The starting design was a 63-residue minibinder that laid two helices against a NUDIX hydrolase from a Candidatus Saccharibacteria bacterium. Every structure and outcome described here was computed, not measured.

Target sequence: MSEMVQLVDEDGNFQRAVERDEVDEYPDLHMVIVELVLMNSVGEFLYHERHPSKSEAGKIDHVCGAVREGETPEEAARREALEEVELEVGELKEVARGVNEYGRYRMLFVGEFDQVPTLSPTNEEASYVAKATLDELQAIQTAGQLFVNSFFSSIDQAVSI

Starting binder sequence: SMEEEIFESLIALHRKILKRIERLENSGREEEFAEIIARLRRKKKRTEQQIIAIVRLMKEAAQ

Here is the predicted structure of the unmutated complex.
Amino acid sequence: MSEMVQLVDEDGNFQRAVERDEVDEYPDLHMVIVELVLMNSVGEFLYHERHPSKSEAGKIDHVCGAVREGETPEEAARREALEEVELEVGELKEVARGVNEYGRYRMLFVGEFDQVPTLSPTNEEASYVAKATLDELQAIQTAGQLFVNSFFSSIDQAVSI
Amino acid sequence: SMEEEIFESLIALHRKILKRIERLENSGREEEFAEIIARLRRKKKRTEQQIIAIVRLMKEAAQ
Repeated sequence: MSEMVQLVDEDGNFQRAVERDEVDEYPDLHMVIVELVLMNSVGEFLYHERHPSKSEAGKIDHVCGAVREGETPEEAARREALEEVELEVGELKEVARGVNEYGRYRMLFVGEFDQVPTLSPTNEEASYVAKATLDELQAIQTAGQLFVNSFFSSIDQAVSI
Repeated sequence: SMEEEIFESLIALHRKILKRIERLENSGREEEFAEIIARLRRKKKRTEQQIIAIVRLMKEAAQ
């Protein structure tokens, strides 16, 4: 039995909760996902490499995940931060929402981090977590590192506020 | 400068590691090469951190 996730219409109105493996049975509805850009006061962004066991393995990503039945999007963002990068986050600010290019209803949050966490050896979400400025991230992109499609555009949205 | 030469060397190394990982993962025998791939991924991570460090040094030197 897979986790229960929320589906919404294109305007973000809740329609039903379904098992995650059933999402494709509702092509007119959109699974709600959260994305969380974490930044500090000196212009660095927390990032992680997706664990080899995950889809898009080895790509650099922000904290992200589906919103489960019975939780708010902000609660999901906090849970995913703890699960993926083992970080307890403080205040979160929603900065964007809507259906993305993959047909998900994506809600973008911005939060702060102080120090890069040390991941437990049992973490199966991220192979490592680190921090870098935008210029430094662009440098490792130039060095051939792949990023999830939305990585840089989510930073652009986060800093334009 | 020496920092710029180090930077270019790290860029080249990172790309080489990525190509080697890709070749092994696409070999059809990736499970056989799992230990080698894991070592290459750790080296990739270290190289990325070195790239970040040298970019930071170059930026600080320019201030």

The binder's first helix ran along the end of a target helix and the following loop, from Ala139 to Gln145. Its second helix reached the same target helix and the neighbouring strands, forming salt bridges through Lys44, Arg56 and Lys59. Each step altered the template, meaning the best design so far, and was compared with it. All changes were to binder residues.

The first step combined Lys45His, Arg46Glu and Gln49Met. Lys45 had rested on target Tyr128, Gln49 had hydrogen-bonded to target Tyr47, and Arg46 had no lasting partner. The design ranked higher and became the template. His45 stayed on Tyr128, Glu46 remained free, and Met49 grazed target Tyr47 and Ala130. A ring and a nonpolar chain may have suited this aromatic patch, though their contributions were not separated.

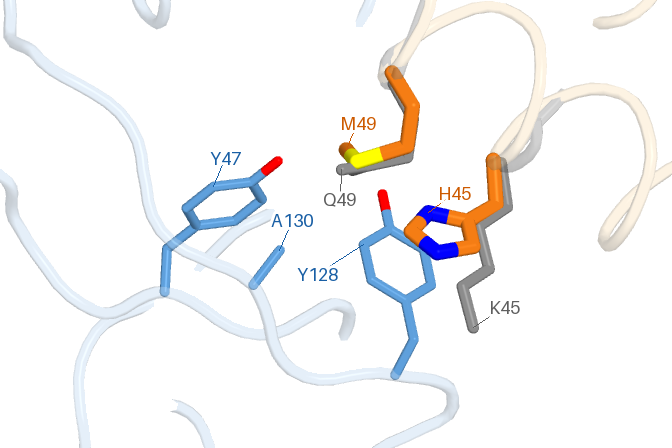
Gln49Met and Lys45His near target Tyr47, Tyr128 and Ala130, with old side chains gray, new ones orange and target residues blue. In every panel, a dashed line is a polar contact in that particular model; the text counts only contacts that most of the models share.

Phe7Val, Ile11Leu and His14Asn came next. Phe7 had touched target Ala139 and Ile11 target Ala143, while His14 had hydrogen-bonded to the Ala143 backbone and leaned on target Gln145. Binding was predicted to be greatly impaired. Leu11 and Asn14 held on to Ala143, but the Ala139 and Gln145 contacts vanished, as did packing by binder Ile51 and Val55. Smaller side chains probably left this surface poorly covered.

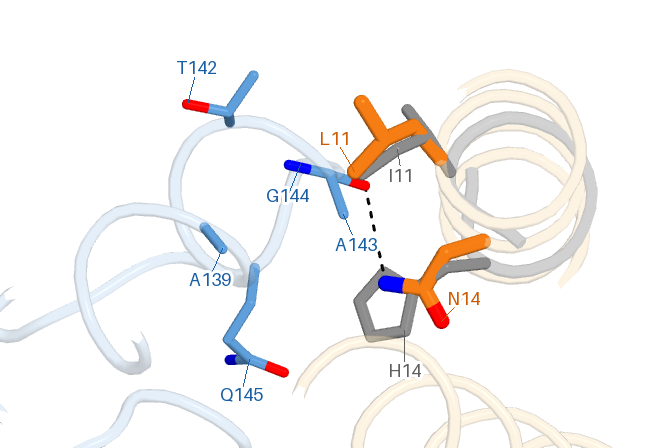
His14Asn and Ile11Leu beside target Ala143 and Gln145.

Ile11Val, Leu18Tyr and Lys44Arg altered the residues facing target Ala143, Gly144 and Glu49, respectively; Lys44 had also hydrogen-bonded to target Gln145. The ranking was essentially unchanged, so the template stayed. Val11 still touched Ala143, and Tyr18 reached further along the loop, bonding to the backbone of target Leu146. Arg44 kept the salt bridge but not the Gln145 bond, so gains and losses may have cancelled.

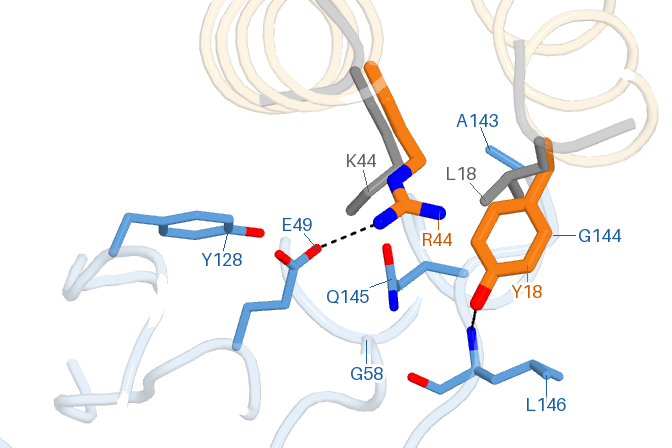
Leu18Tyr and Lys44Arg with target Glu49, Gly144, Gln145 and Leu146.

Arg15His, Glu48Ile and Ile52Arg followed. Arg15 had bonded to the backbone of target Thr142, Glu48 had engaged target Tyr128 and Ile140, and Ile52 had lain against target Glu136 and Ile140. This variant ranked far lower and could not be placed reliably on the target. A long, charged arginine in a packed position was one plausible cause.

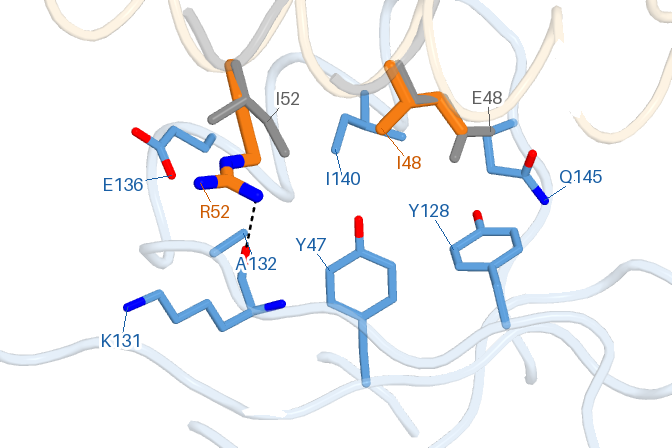
Ile52Arg and Glu48Ile near target Tyr128, Glu136 and Ile140.

Glu48Ile was then paired with Ala53Glu, at a position away from the target. Predicted binding hardly moved. Ile48 gave up the hydrogen bond to target Tyr128 but still met Ile140, which binder Ile51 now touched too. The bond seemed dispensable, shifting suspicion for the previous loss toward His15 or Arg52.

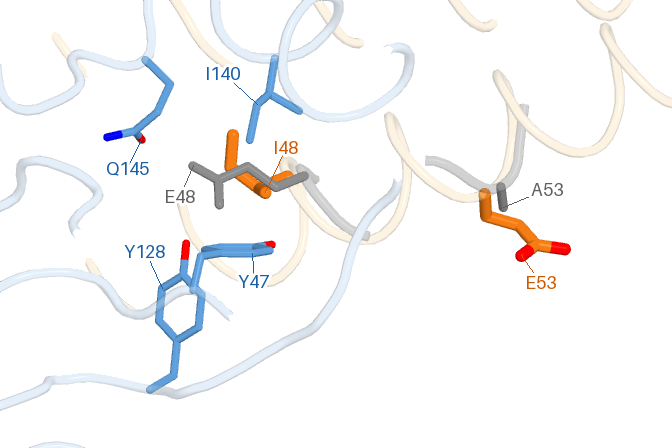
Glu48Ile and Ala53Glu, with target Tyr47, Tyr128 and Ile140.

The next step joined Ile11Val and Arg15His, at the residues touching target Ala143 and Thr142. It ranked lower. Val11 kept its contact, but His15 lost the backbone bond and only brushed Ala143, and binder Phe7 left target Ala139. Since Val11 had been tolerated earlier, histidine was the likelier liability.

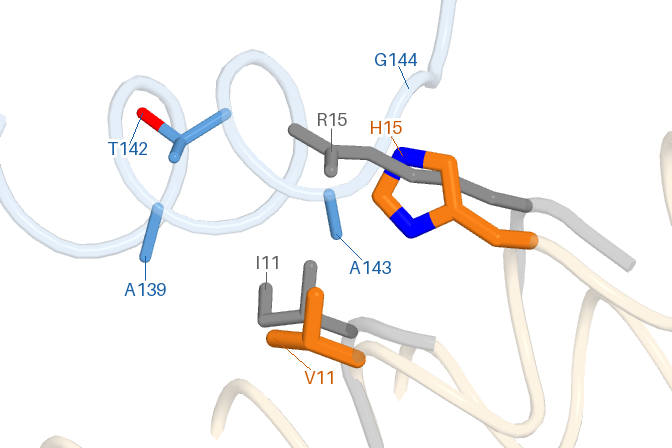
Ile11Val and Arg15His beside target Thr142 and Ala143.

His14Arg and Ile51Trp replaced the histidine bonded to target Ala143 and the isoleucine resting on target Ala139. The prediction was for severely impaired binding, with no trustworthy arrangement of the complex. Both new residues were larger and may have crowded the meeting helices.

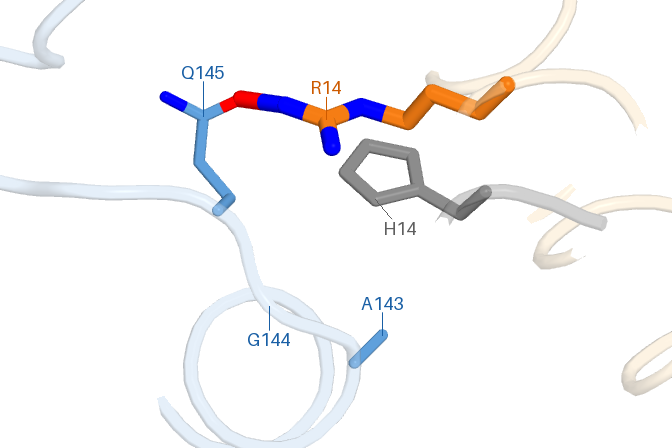
His14Arg at target Ala143, Gly144 and Gln145.

Ile11Val, Arg15Ile and Leu18Gly were made together, along the stretch facing target Ala143, Thr142 and Gly144. The result ranked much lower. Val11 and Ile15 both met Ala143, but Gly18 touched nothing consistently. Glycine probably uncovered the target loop, and it also tends to destabilize helices.

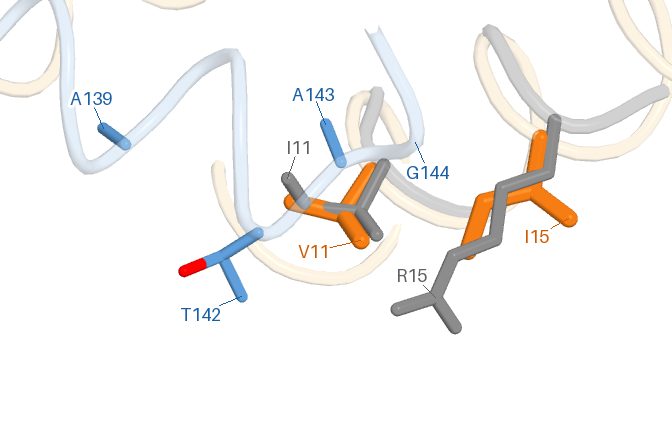
Arg15Ile and Ile11Val near target Thr142, Ala143 and Gly144.

Another step coupled Arg15Ile, at the residue bonded to target Thr142, with Ile36Glu, outside the interface. It was predicted to improve binding, and both changes entered the template. Ile15 settled on target Ala143, while Glu36 had no steady partner. Binder Lys44 gained a hydrogen bond to target Tyr128, and Glu48 one to target Tyr47. Nonpolar contact with alanine may have been worth more than an exposed backbone bond, although Glu36 could also have helped.

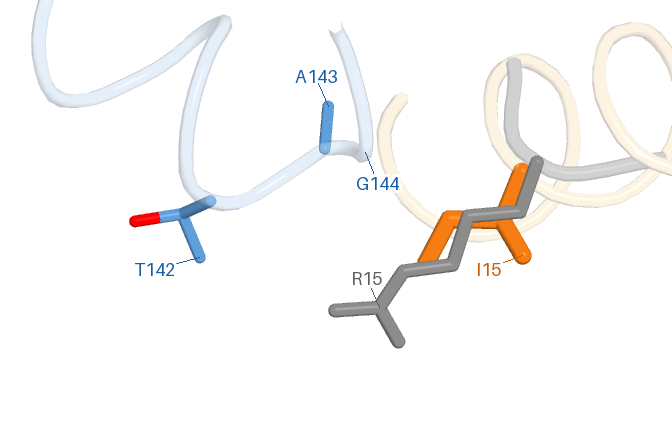
Arg15Ile beside target Thr142 and Ala143.

Phe7Met and Lys44Asn removed the ring on target Ala139 and the lysine linking target Glu49, Tyr128 and Gln145. The design ranked far below the template, and its position on the target was uncertain. Asparagine, short and neutral, could not have preserved the salt bridge, which offered a likely explanation.

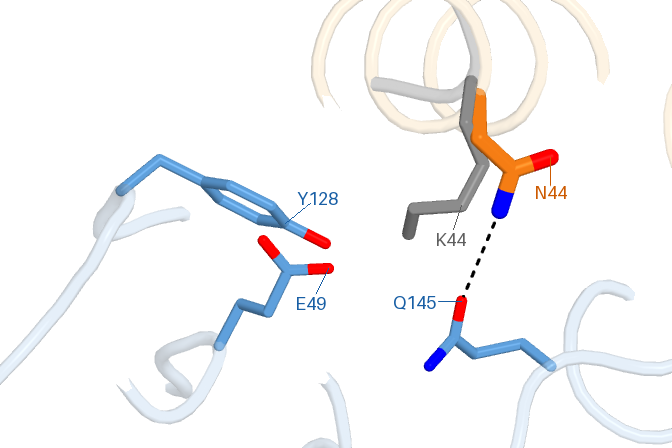
Lys44Asn with target Glu49, Tyr128 and Gln145.

Phe7Trp, Ile15Val and Ile51Leu reshaped the nonpolar side chains covering target Ala139, Ala143 and Ile140. Predicted binding was strongly impaired. Trp7 and Val15 only skimmed their alanines, and Leu51 kept Ile140 but lost Ala139. Shape apparently mattered here as well as hydrophobicity.

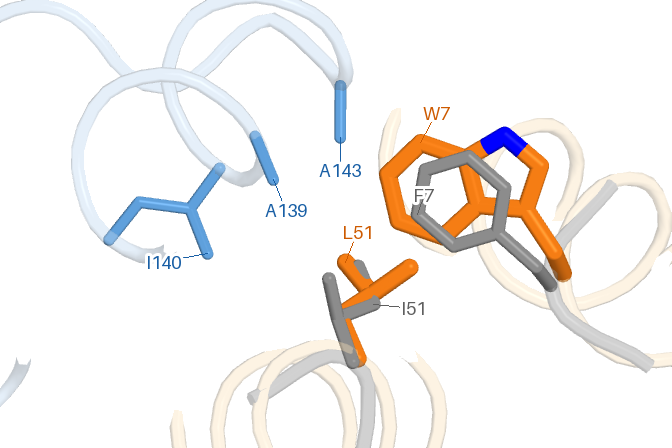
Ile51Leu and Phe7Trp near target Ala139, Ile140 and Ala143.

Phe7Leu, Glu48Gln and Met49Leu came next. Phe7 had met target Ala139, Glu48 target Tyr47, Tyr128 and Ile140, and Met49 target Ala130. The variant ranked about level with the template. Neither leucine made steady contact, while Gln48 stayed on Ile140 and bonded to Tyr128 and target Gln145. Position 48 seemed not to need a charge.

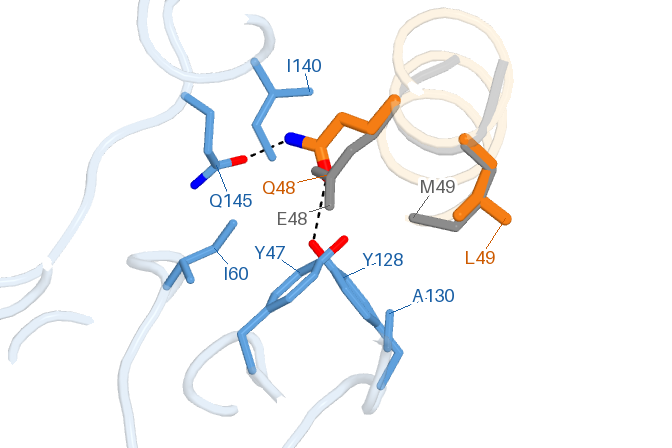
Glu48Gln and Met49Leu among target Tyr47, Tyr128, Ala130 and Gln145.

Leu18Phe, Arg41Phe and Lys44Ile affected the leucine on target Gly144, an arginine grazing target Glu49 and Gly58, and the lysine paired with Glu49. The ranking fell sharply, and no dependable binding mode emerged. Stripping positive charge from beside that glutamate was a plausible cause, though Phe18 may have contributed.

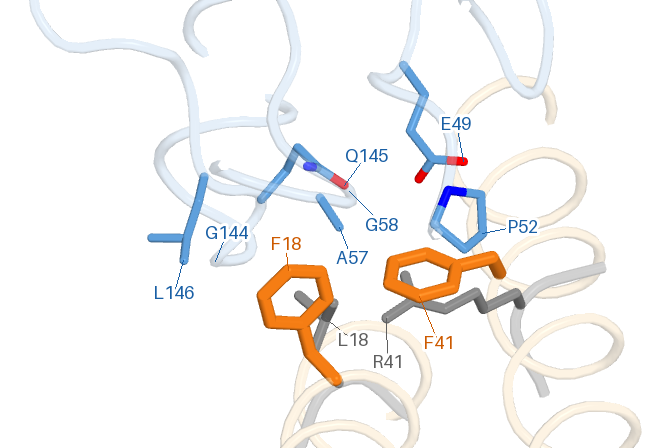
Arg41Phe and Leu18Phe near target Glu49, Gly58 and Gly144.

Glu48Gln and Met49Leu, facing the target's tyrosines and Ala130, were then tested with Phe7 intact. They made no appreciable difference to predicted binding. Gln48 again bonded to target Tyr128 and Gln145, and Leu49 stayed clear. Comparison with the earlier trio suggested that Phe7Leu itself had cost little.

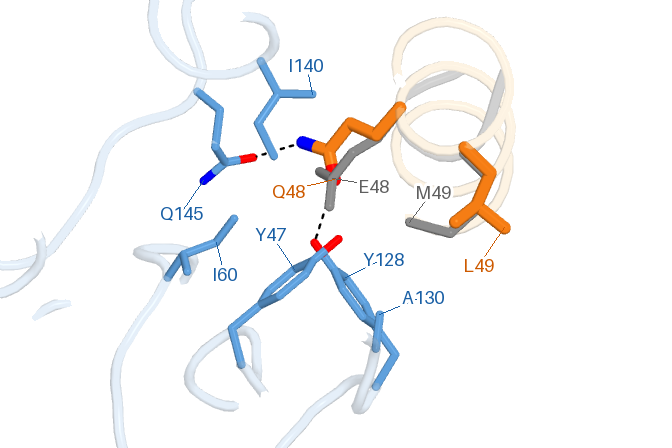
Glu48Gln and Met49Leu with target Tyr128, Ala130, Ile140 and Gln145.

Arg41Met and Arg56Gly replaced one arginine at the edge of target Glu49 and another bridging target Glu44 and Glu136. This design ranked lower. Met41 still grazed Glu49, whereas Gly56 lost all contact, and binder Lys44 and Glu48 each lost a hydrogen bond. The missing salt bridges, perhaps with a looser helix, probably accounted for the decline.

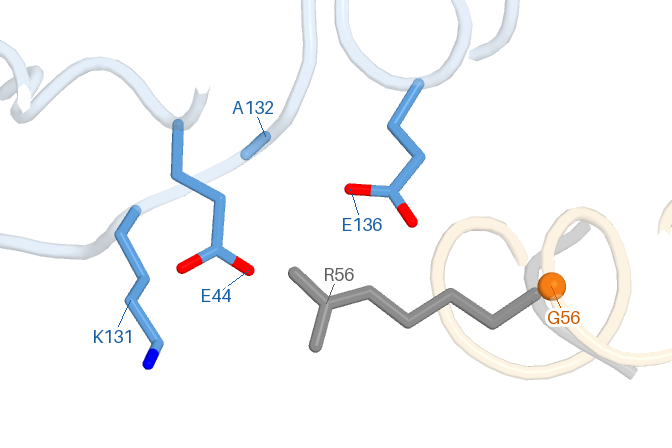
Arg56Gly opposite target Glu44 and Glu136.

Ile11Thr, Ile15Leu and Ile51Tyr exchanged the isoleucines on target Ala143 and the one spanning target Ala139 and Ile140. A large impairment of binding was predicted, and the pose was unreliable. Added polarity at 11 or bulk at 51 could have disrupted the close nonpolar fit.

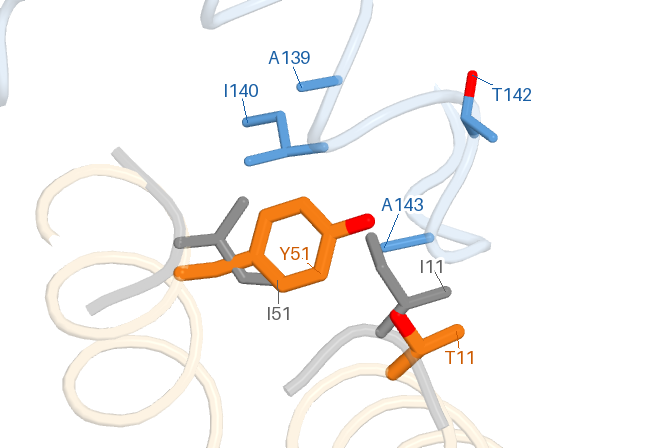
Ile51Tyr and Ile11Thr near target Ala139, Ile140 and Ala143.

Arg41His and Ile51Met altered the light contact with target Glu49 and Gly58 and the packing on Ala139 and Ile140. The pair ranked far lower, without a credible placement. Every replacement of Ile51 had now accompanied a large loss, hinting that its branched shape mattered, although it was never changed alone.

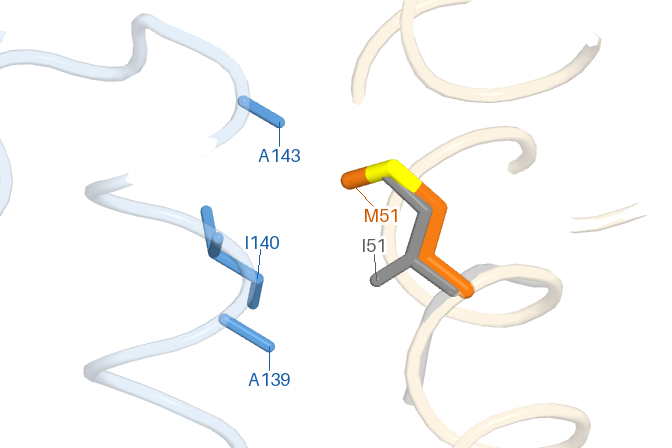
Ile51Met with target Ala139, Ile140 and Ala143.

Leu18Phe and Ile52Val changed the residues lying on target Gly144 and Glu136. Binding was predicted to be heavily impaired, and the complex was again ill-defined. Valine may have left a gap, but the contacts did not settle the cause, especially as the similar Tyr18 had been tolerated.

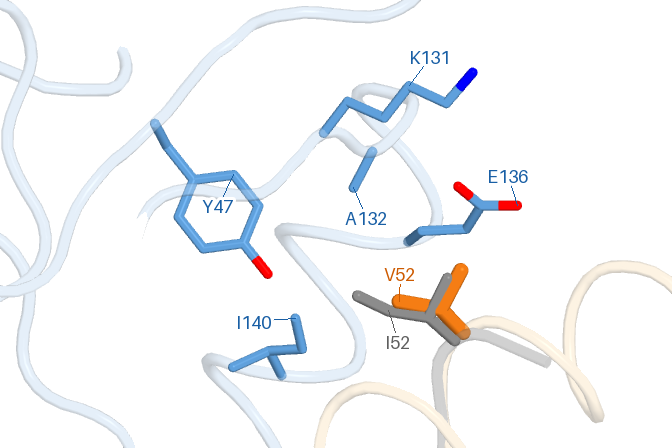
Ile52Val near target Ala132, Glu136 and Ile140.

Phe7Tyr, Arg20Lys and Glu48His were combined next. Phe7 had rested on target Ala139, Arg20 had no steady partner, and Glu48 had engaged target Tyr47, Tyr128 and Ile140. The design ranked higher and became the template. Tyr7 stayed on Ala139 and Lys20 remained free, while His48 bonded to Tyr47 and nestled against both it and Ile140. Some contacts lapsed, including binder Met49 with target Ala130. A ring able to both pack and hydrogen-bond may have suited position 48, but no change was isolated.

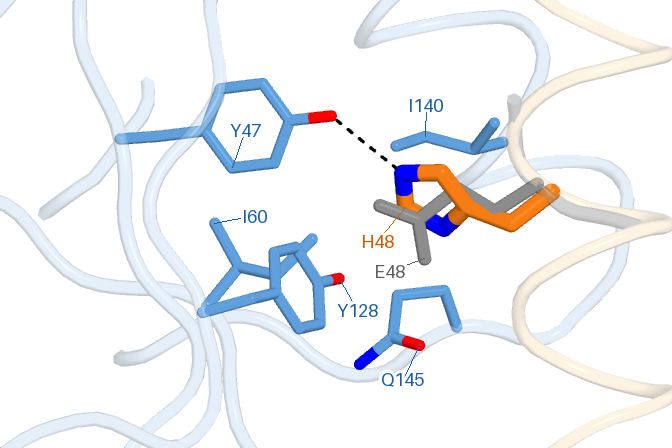
Glu48His among target Tyr47, Tyr128 and Ile140.

That design was the best overall, ranking far above the start with a confidently predicted interface. It carried Phe7Tyr, Arg15Ile, Arg20Lys, Ile36Glu, Lys45His, Arg46Glu, Glu48His and Gln49Met.

Final binder sequence: SMEEEIYESLIALHIKILKKIERLENSGREEEFAEEIARLRRKKHETHMQIIAIVRLMKEAAQ

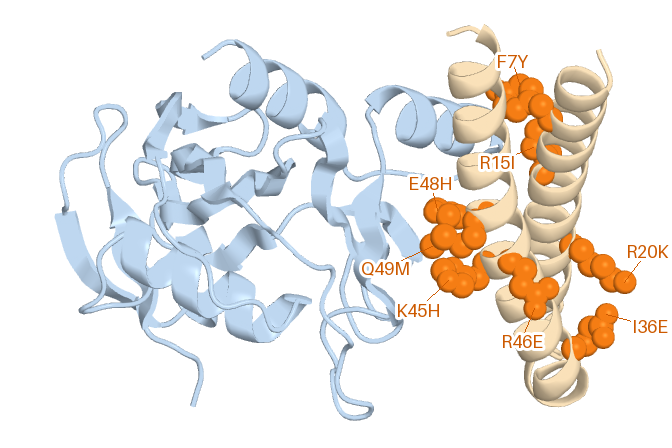
The final complex, with the target pale blue, the binder pale orange and side chains that differ from the start as orange spheres.

The predictions favored close nonpolar cover for target Ala139, Ile140, Ala143 and Gly144, supplied by an aromatic ring at binder position 7, isoleucines at 11, 15 and 51, and Leu18. His14 tied the binder to the Ala143 backbone, and Ile52 and Val55 lay against target Glu136. Histidines at 45 and 48 suited the target's tyrosines, though 48 accepted varied side chains. Positive charges met the acidic surroundings: Lys44 for target Glu49, Arg56 for Glu44 and Glu136, and Lys59 for Asp135, the last never varied. Because changes came in groups, the cautions remained inferences, but the predictions argued against replacing His14, Ile51 or Ile52, removing the charge at 44 or 56, and putting histidine at 15 or glycine at helical contact positions.